The target is 3-aminobutyryl-CoA ammonia lyase from Clostridium: MAFVKPEKNYETMIRVRLSSGDAHYAGELVNGSHAIELMGDAATELMIMHDGNEGQCIGYDTIQFTAPMYAGDFLEVAARIIGIEGNKRKVQCRAFKIATNARIKEQDSAVDVLETPVMTSEAIATYVVPEK

The starting binder is a nanobody, numbered sequentially along its chain: QVQLQESGGGLVQPGGSLRLSCAASGSSFRADMMGWYRQTPGNQRELVATISIIGNTDYADSLKGRFTISRENAENTVYLQMNSLKPEDTAIYYCKYTLWQPGGKEVDYWGQGTQVTVSS

The two are predicted to dock like this:
């Protein structure tokens, strides 16, 4: 069976700030798996809005990490439905860094707002909902 | 900055085949939609084929299944296999990539075009 593009665009976006508690590696680096967790949050909200059900993620077709994330970064994490087949949904997710610490000596609170958001990760996931 | 480079165009006899390719450089973004369009002098660009990131294809109604679009996601490359070429297929062929961004915004990129000429 083939997935078909939905008749309407269904998408959502969440904005989060990464905390020091999210940074598990040297240099305040945040694990890529945390982006996957945030993508799950965006995708679940999308499933609720589309189907009235959180659905269940049964797997990922692809996952790619394209730039590092650090504690203090602001991310926009977006999800959209790109395919429907029966009770299955293909959900495309992308996370974008939109602001990051400026790293100016003696100005710890300086932050760069990125003119062009930087994609840190993307994934395509399959969600299922109960059959009606 | 995304730049698209087409290749594979040229002169071919009626009944022949060509395979066009288009690759993106300057960005690691995977294209959400990739497509081919063509244009003859004095006319608007017309759709030839599109392919989504999950492999859904769409073709112009006027084509008789002679053209096949495909993509290689790992290299962000789109192909157009053109078989049984006819003189009416003579045109400049353009590739198009579309990137989805948060907020429902989509950004289109176009190639420079590659000439396909079908004549004896």
């Amino acid at each position: 069976m083939a997935f078909v593009k939905p008749e309407k665009n269904y998408e959502t976006m969440i904005r989060v700030r990464l905390s020091s508690g999210d940074a598990h590696y040297a240099g305040e680096l945040v694990n890529g798996s945390h982006a996957i967790e945030l993508m799950g949050d965006a995708a679940t909200e999308l499933m609720i809005m589309h189907d009235g059900n959180e659905g269940q993620c049964i797997g990922y077709d692809t996952i790619q990490f394209t730039a590092p994330m650090y504690a203090g970064d602001f991310l926009e994490v977006a999800a959209r439905i790109i395919g429907i087949e029966g009770n299955k949904r293909k959900v495309q997710c992308r996370a974008f860094k939109i602001a990051t610490n400026a790293r100016i000596k003696e100005q710890d609170s300086a932050v760069d707002v990125l003119e062009t958001p930087v994609m840190t990760s993307e994934a395509i996931a399959t969600y299922v909902v109960p059959e009606k | 900055q995304v730049q698209l480079q087409e290749s594979g165009g040229g002169l071919v006899q009626p009944g022949g085949s060509l395979r066009l390719s288009c690759a993106a450089s300057g960005s690691s973004f995977r294209a959400d939609m990739m497509g081919w369009y063509r244009q003859t002098p004095g006319n608007q660009r017309e759709l030839v084929a599109t392919i989504s990131i999950i492999g859904n294809t769409d073709y112009a109604d006027s084509l008789k299944g002679r053209f096949t679009i495909s993509r290689e996601n790992a290299e962000n490359t789109v192909y157009l296999q053109m078989n049984s070429l006819k003189p009416e297929d003579t045109a400049i062929y353009y590739c198009k990539y579309t990137l989805w961004q948060p907020g429902g915004k989509e950004v289109d990129y176009w190639g420079q075009g590659t000439q396909v000429t079908v004549s004896s």

The site is a face of strands carrying the target's Glu11, Glu76, Arg80, Ile82, Gln92, Arg94 and Phe96, bordered by loops around Phe3 and Pro117. From the binder's CDR1, Asp32 forms salt bridges with Arg80 and Arg94. From CDR2, Ile53 and Ile54 rest on Ile124 and Ile82. From CDR3, Trp100 lies across the strands and Glu106 pairs with Arg80. Every structure and binding verdict here is computed, with no experiment behind it. Each step is compared with the incumbent, the best design so far.

Should Q101F go into the affinity-maturation round? Yes; it is predicted to boost binding, and it becomes the incumbent. In CDR3, Gln101 has no lasting contact, whereas phenylalanine settles against the target's Phe96. An aromatic neighbour probably suits that greasy ring better than a polar amide does.

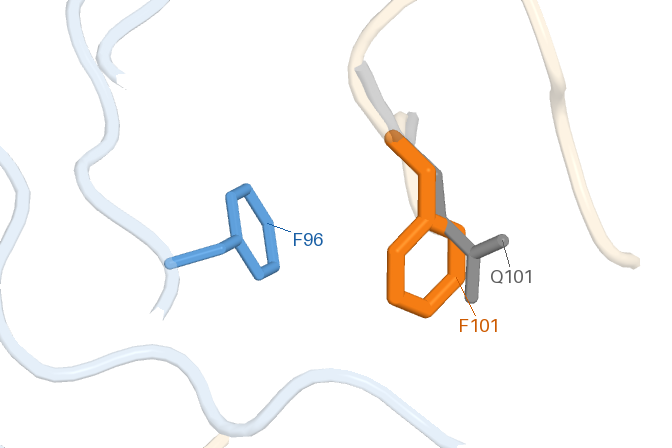
Q101F beside the target's Phe96, with the old side chain gray, the new one orange and target residues blue. Throughout, dashed lines are the polar contacts of just the one model drawn; some don't hold up in repeat predictions, and the text doesn't count them.

Is it true that D32Y+E106P binds more poorly than the incumbent? Yes, far more poorly in the prediction. The binder's Asp32 and Glu106 both pair with Arg80, and Asp32 also engages Arg94 and Gln92. The variant has no reliable pose, so its contacts are unknown. Removing both acids from a positive patch is a plausible cause, though we cannot divide the blame.

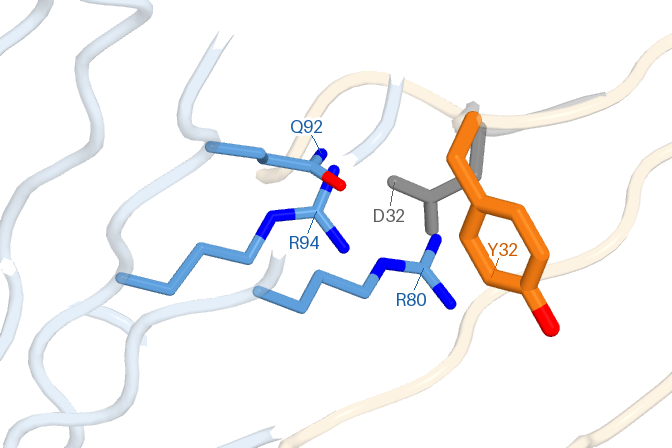
D32Y laid onto the earlier design's pose, with the target's Arg80, Gln92 and Arg94.

Any binding penalty from S28R? None is predicted, and no bonus either, so the incumbent stays. Ser28 in CDR1 only grazes the target's Thr66 and Met119. Arginine lies against Thr66 and hydrogen-bonds to its backbone, but a new contact need not bring a gain.

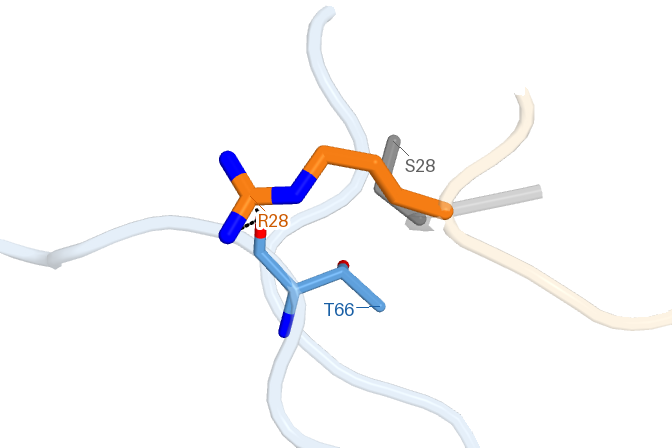
S28R with the target's Thr66.

Is I53V+W100F bad news for binding? Yes, it is predicted to weaken it. Valine keeps the binder's contact with Ile124. Phenylalanine, however, retains only Arg80 and the backbone hydrogen bond to Arg94, giving up tryptophan's hold on Glu11, Ala78, Ala79 and Gln92. The binder's Arg30 gains a hydrogen bond to Thr62, while Glu106 loses its salt bridge. The smaller ring, lacking an indole NH, is the likelier culprit, although it is not tested alone.

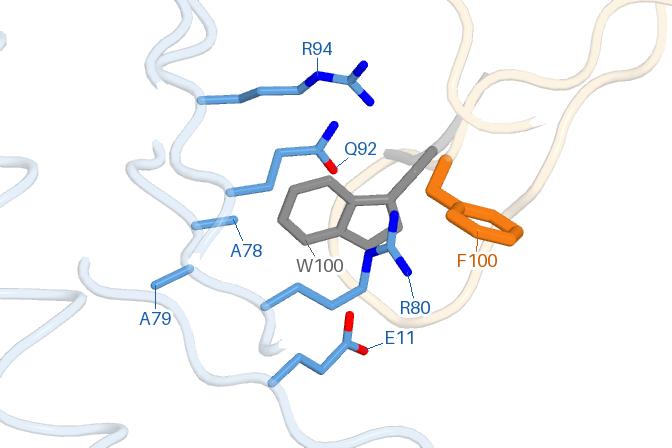
W100F among the target's Glu11, Ala78, Ala79, Arg80, Gln92 and Arg94.

Does S28D+I54V belong in the maturation round? No; it is expected to undermine binding. The binder's Ser28 hardly meets the target, while Ile54 leans on Ile82. Valine may shorten that hydrophobic reach, or the new charge may be unwelcome, but without a trustworthy pose we cannot say.

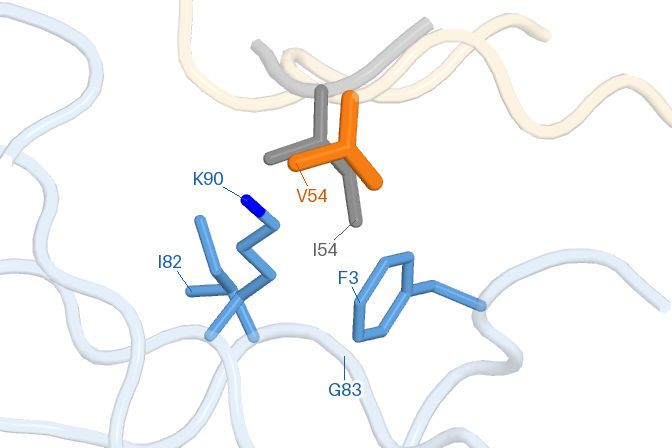
I54V near the target's Phe3, Ile82, Gly83 and Lys90.

Would a colleague be right to think that N56M binds more poorly? No, it is predicted to bind more strongly, and it takes over as incumbent. Asn56 in CDR2 hydrogen-bonds to the backbone of the target's Phe3. Methionine trades that bond for packing against Phe3 and Val4, and the binder's Ile54 now reaches Phe3 and Lys90. This nonpolar corner apparently rewards a flexible hydrophobic chain.

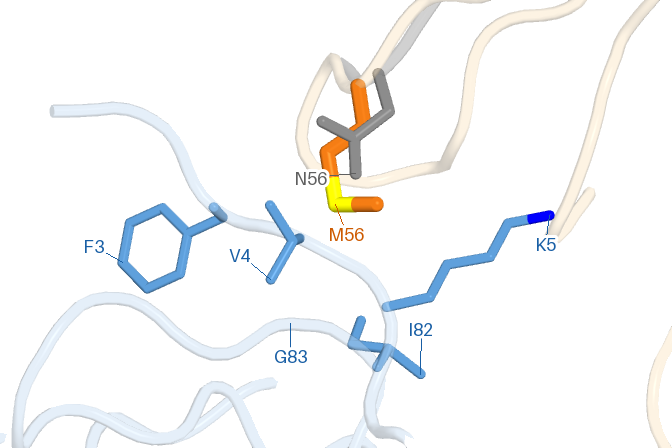
N56M with the target's Phe3, Val4, Lys5, Ile82 and Gly83.

Is there a penalty for F101S+G103A? Yes, the prediction shows one. Serine scarcely reaches the target's Phe96, and alanine loses Gly103's backbone hydrogen bond to Glu11. The neighbours loosen too: the binder's Gly104 loses its bond to Glu11, Trp100 its packing there, and Pro102 its contact with Ala78. Either substitution could be unsettling CDR3.

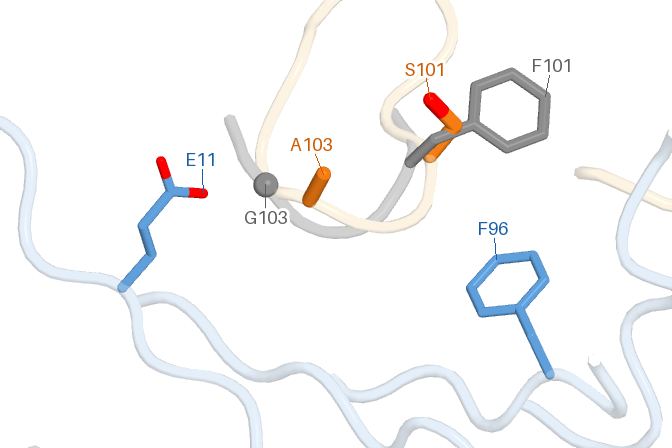
F101S+G103A with the target's Glu11 and Phe96.

May we ask whether P102L+G103A is bad news? It is; modelled binding weakens. The binder's Pro102 sits on Ala78 and Phe96, while leucine keeps Phe96 and trades Ala78 for Glu76 and Pro117. Ala103 again lacks the backbone bond to Glu11, and Trp100 stops packing on that residue. The loop may fit less well, but neither substitution is isolated.

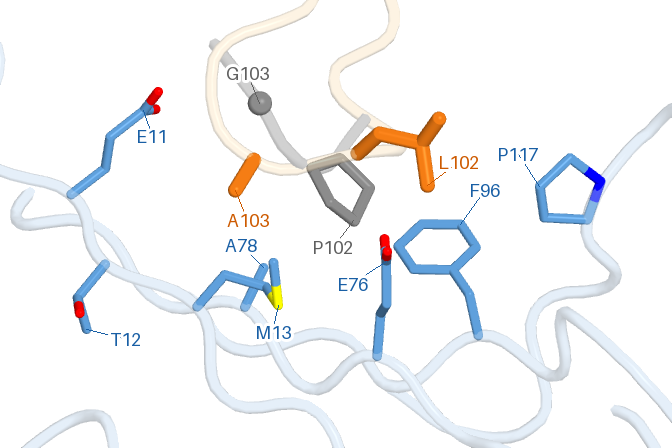
P102L+G103A near the target's Glu11, Glu76, Ala78, Phe96 and Pro117.

Should G55D go forward for maturation? It is optional; predicted binding is about the same, and the incumbent stands. Neither glycine nor aspartate at this CDR2 position holds on to the target. The binder's Ile54 slips off Phe3, at no evident cost.

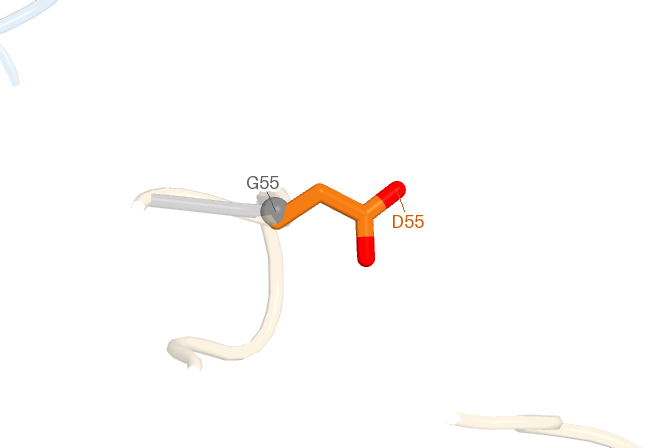
G55D, with no target residue close enough to be drawn.

Is it true that W100E falls short of the incumbent? Yes, predicted binding is far weaker, and no dependable pose emerges. The binder's Trp100 covers Ala78, Ala79, Arg80, Gln92 and Arg94 and hydrogen-bonds to Glu11. Glutamate might look attractive beside the arginines, but it probably leaves that broad surface uncovered while bringing a like charge near Glu11.

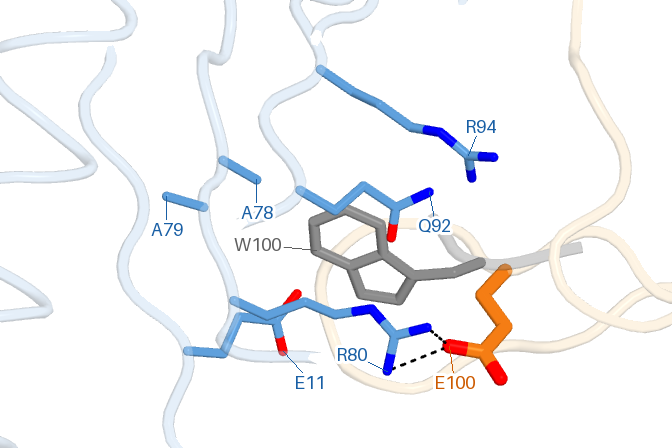
W100E with the target's Glu11, Ala78, Ala79, Arg80, Gln92 and Arg94.

Any cost to binding from P102M? Yes, a predicted penalty. Like leucine, methionine leaves the target's Ala78, keeps Phe96 and reaches Glu76 and Pro117, this time adding Ile98. Touching more does not help, perhaps because a bulky nonpolar chain crowds the loop and covers Glu76 without offering it a polar partner.

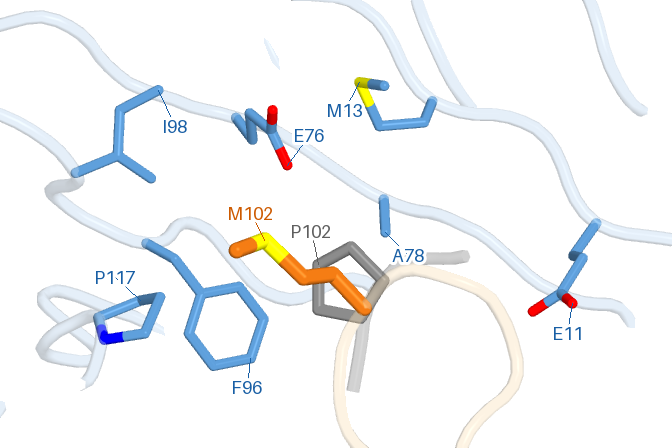
P102M among the target's Glu76, Ala78, Phe96, Ile98 and Pro117.

Does M33D+G103H spell bad news for binding? No, the prediction is good news, and this is the new incumbent. In CDR1, Met33 has no stable contact, and aspartate merely brushes Arg80. In CDR3, histidine exchanges glycine's backbone bond to Glu11 for packing and a hydrogen bond with Glu76. CDR1 also shifts: Arg30 gains Thr66, Met119 and Glu122 but loses its backbone bond to Arg94, Phe29 leaves Met119, and Asp32 releases Gln92. Pairing with Glu76 is an appealing explanation, but the credit belongs to both substitutions together.

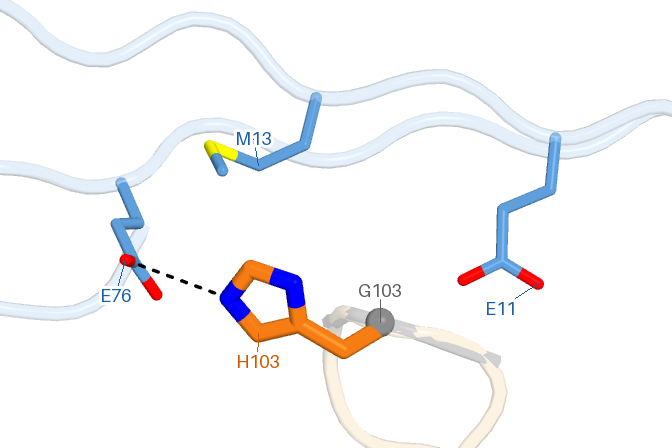
G103H with the target's Glu11, Met13 and Glu76.

Should G55D+P102S enter the maturation round? Yes; it is expected to boost binding, and it replaces the incumbent. Asp55 still has no firm contact. Serine, unlike Pro102, hydrogen-bonds to the target's Glu76, and it rests on Phe96 and Pro117. The binder's Ile53 gains Gln92, Trp100 gains Cys93 and Phe101 gains Thr116, though Gly104 loses Glu11 and Arg30 loses Glu122. Since G55D alone makes little difference in an earlier design, the small polar serine is the likelier source of the gain.

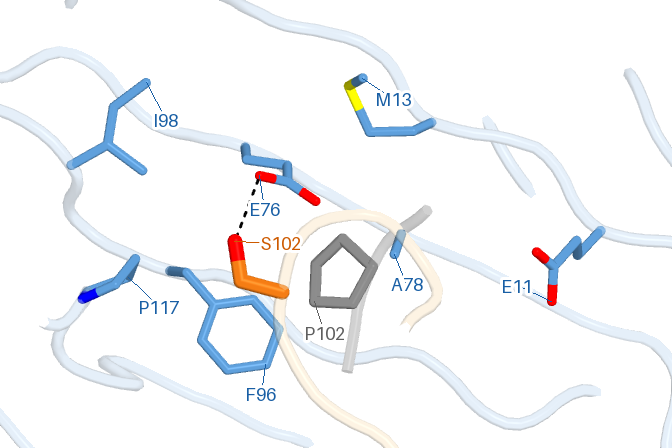
P102S near the target's Glu76, Ala78, Phe96 and Pro117.

Is a colleague right to expect poorer binding from R30A+F101L? Yes, the prediction agrees. Alanine gives up Arg30's contact with the target's Met119, though its backbone bonds to Arg94 in place of Ala31's. Leucine only skims Phe96, where phenylalanine also covers Thr116 and Pro117. New contacts from the binder's Phe29 and a salt bridge from Asp33 to Lys5 do not compensate. The result fits a preference for a ring at 101, though Arg30 may matter too.

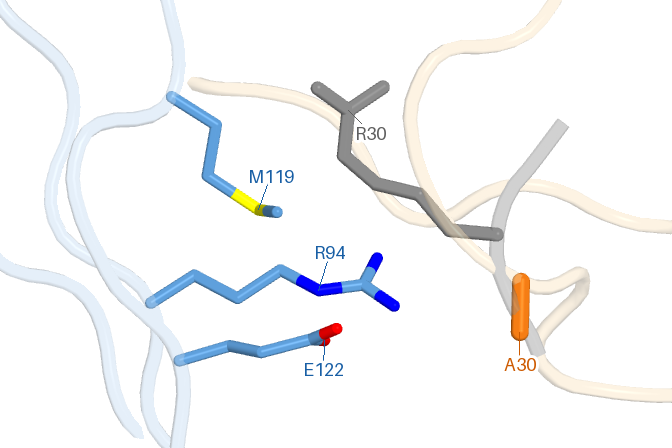
R30A with the target's Arg94, Met119 and Glu122.

Does S28G carry a binding penalty? None in the model, and no bonus, so the incumbent remains. The binder's Ser28 now has no persistent contact, and neither does glycine, which probably explains the indifference.

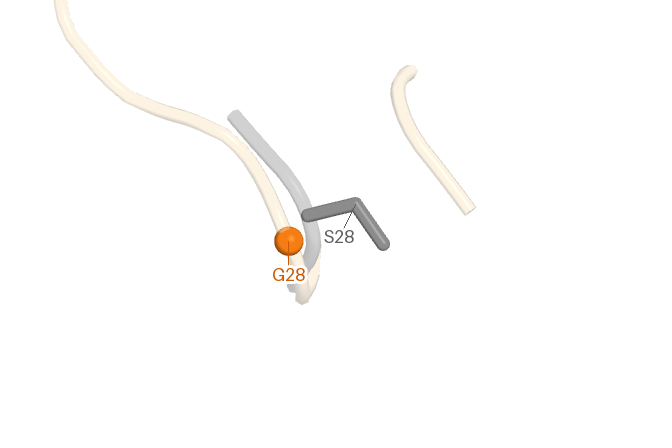
S28G, with no target residue near enough to be shown.

Is D33W+S102Y bad news for the binder? Yes, binding is predicted to suffer. Tryptophan reaches the target's Lys5, where Asp33 has no steady partner. Tyrosine keeps serine's hydrogen bond to Glu76 and adds packing on Glu76 and Ile98. Yet the binder's Ala31 loses its backbone bond to Arg94, Ile53 leaves Gln92, and Arg30 cedes Met119 to Phe29. The added bulk at either position may displace the binder.

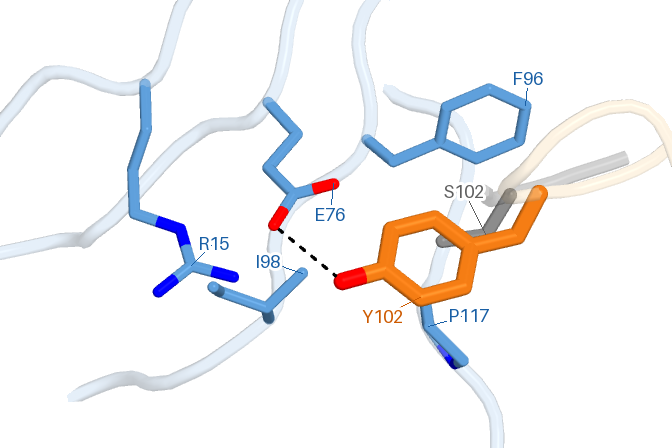
S102Y with the target's Arg15, Glu76, Phe96, Ile98 and Pro117.

The best design overall carries M33D+G55D+N56M+Q101F+P102S+G103H: QVQLQESGGGLVQPGGSLRLSCAASGSSFRADDMGWYRQTPGNQRELVATISIIDMTDYADSLKGRFTISRENAENTVYLQMNSLKPEDTAIYYCKYTLWFSHGKEVDYWGQGTQVTVSS

It is predicted to bind far better than the starting nanobody, with moderate confidence in the modelled interface.

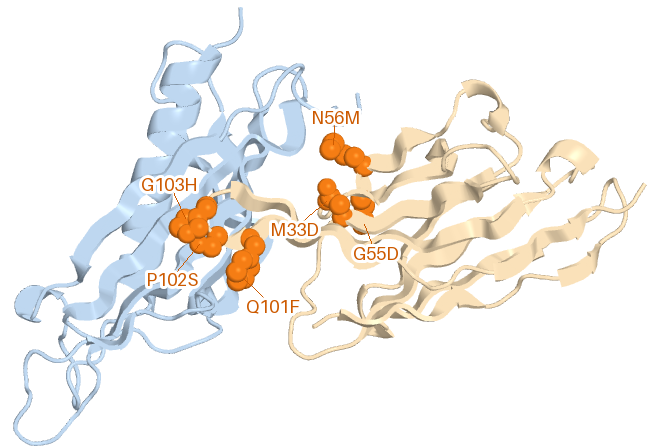
The final complex, with the target pale blue, the binder pale orange and the side chains that differ from the start as orange spheres.

So what does this target want? The predictions favor tryptophan at binder position 100, spread across the strands, and phenylalanine at 101 against the target's Phe96. They favor keeping the acids at 32 and 106 opposite Arg80 and Arg94, although these are only tested together. In CDR2 they favor hydrophobic chains: isoleucines at 53 and 54 toward Ile124 and Ile82, and methionine at 56 on Phe3 and Val4. Near the target's Glu76 they favor hydrogen-bond donors, a small serine at 102 and histidine at 103, each introduced alongside another substitution.

Position 55 appears tolerant, as does 28 for arginine or glycine. The predictions argue against shrinking or charging Trp100, dropping the ring at 101, removing both acids, or putting bulk at 102, even when that bulk touches more of the target.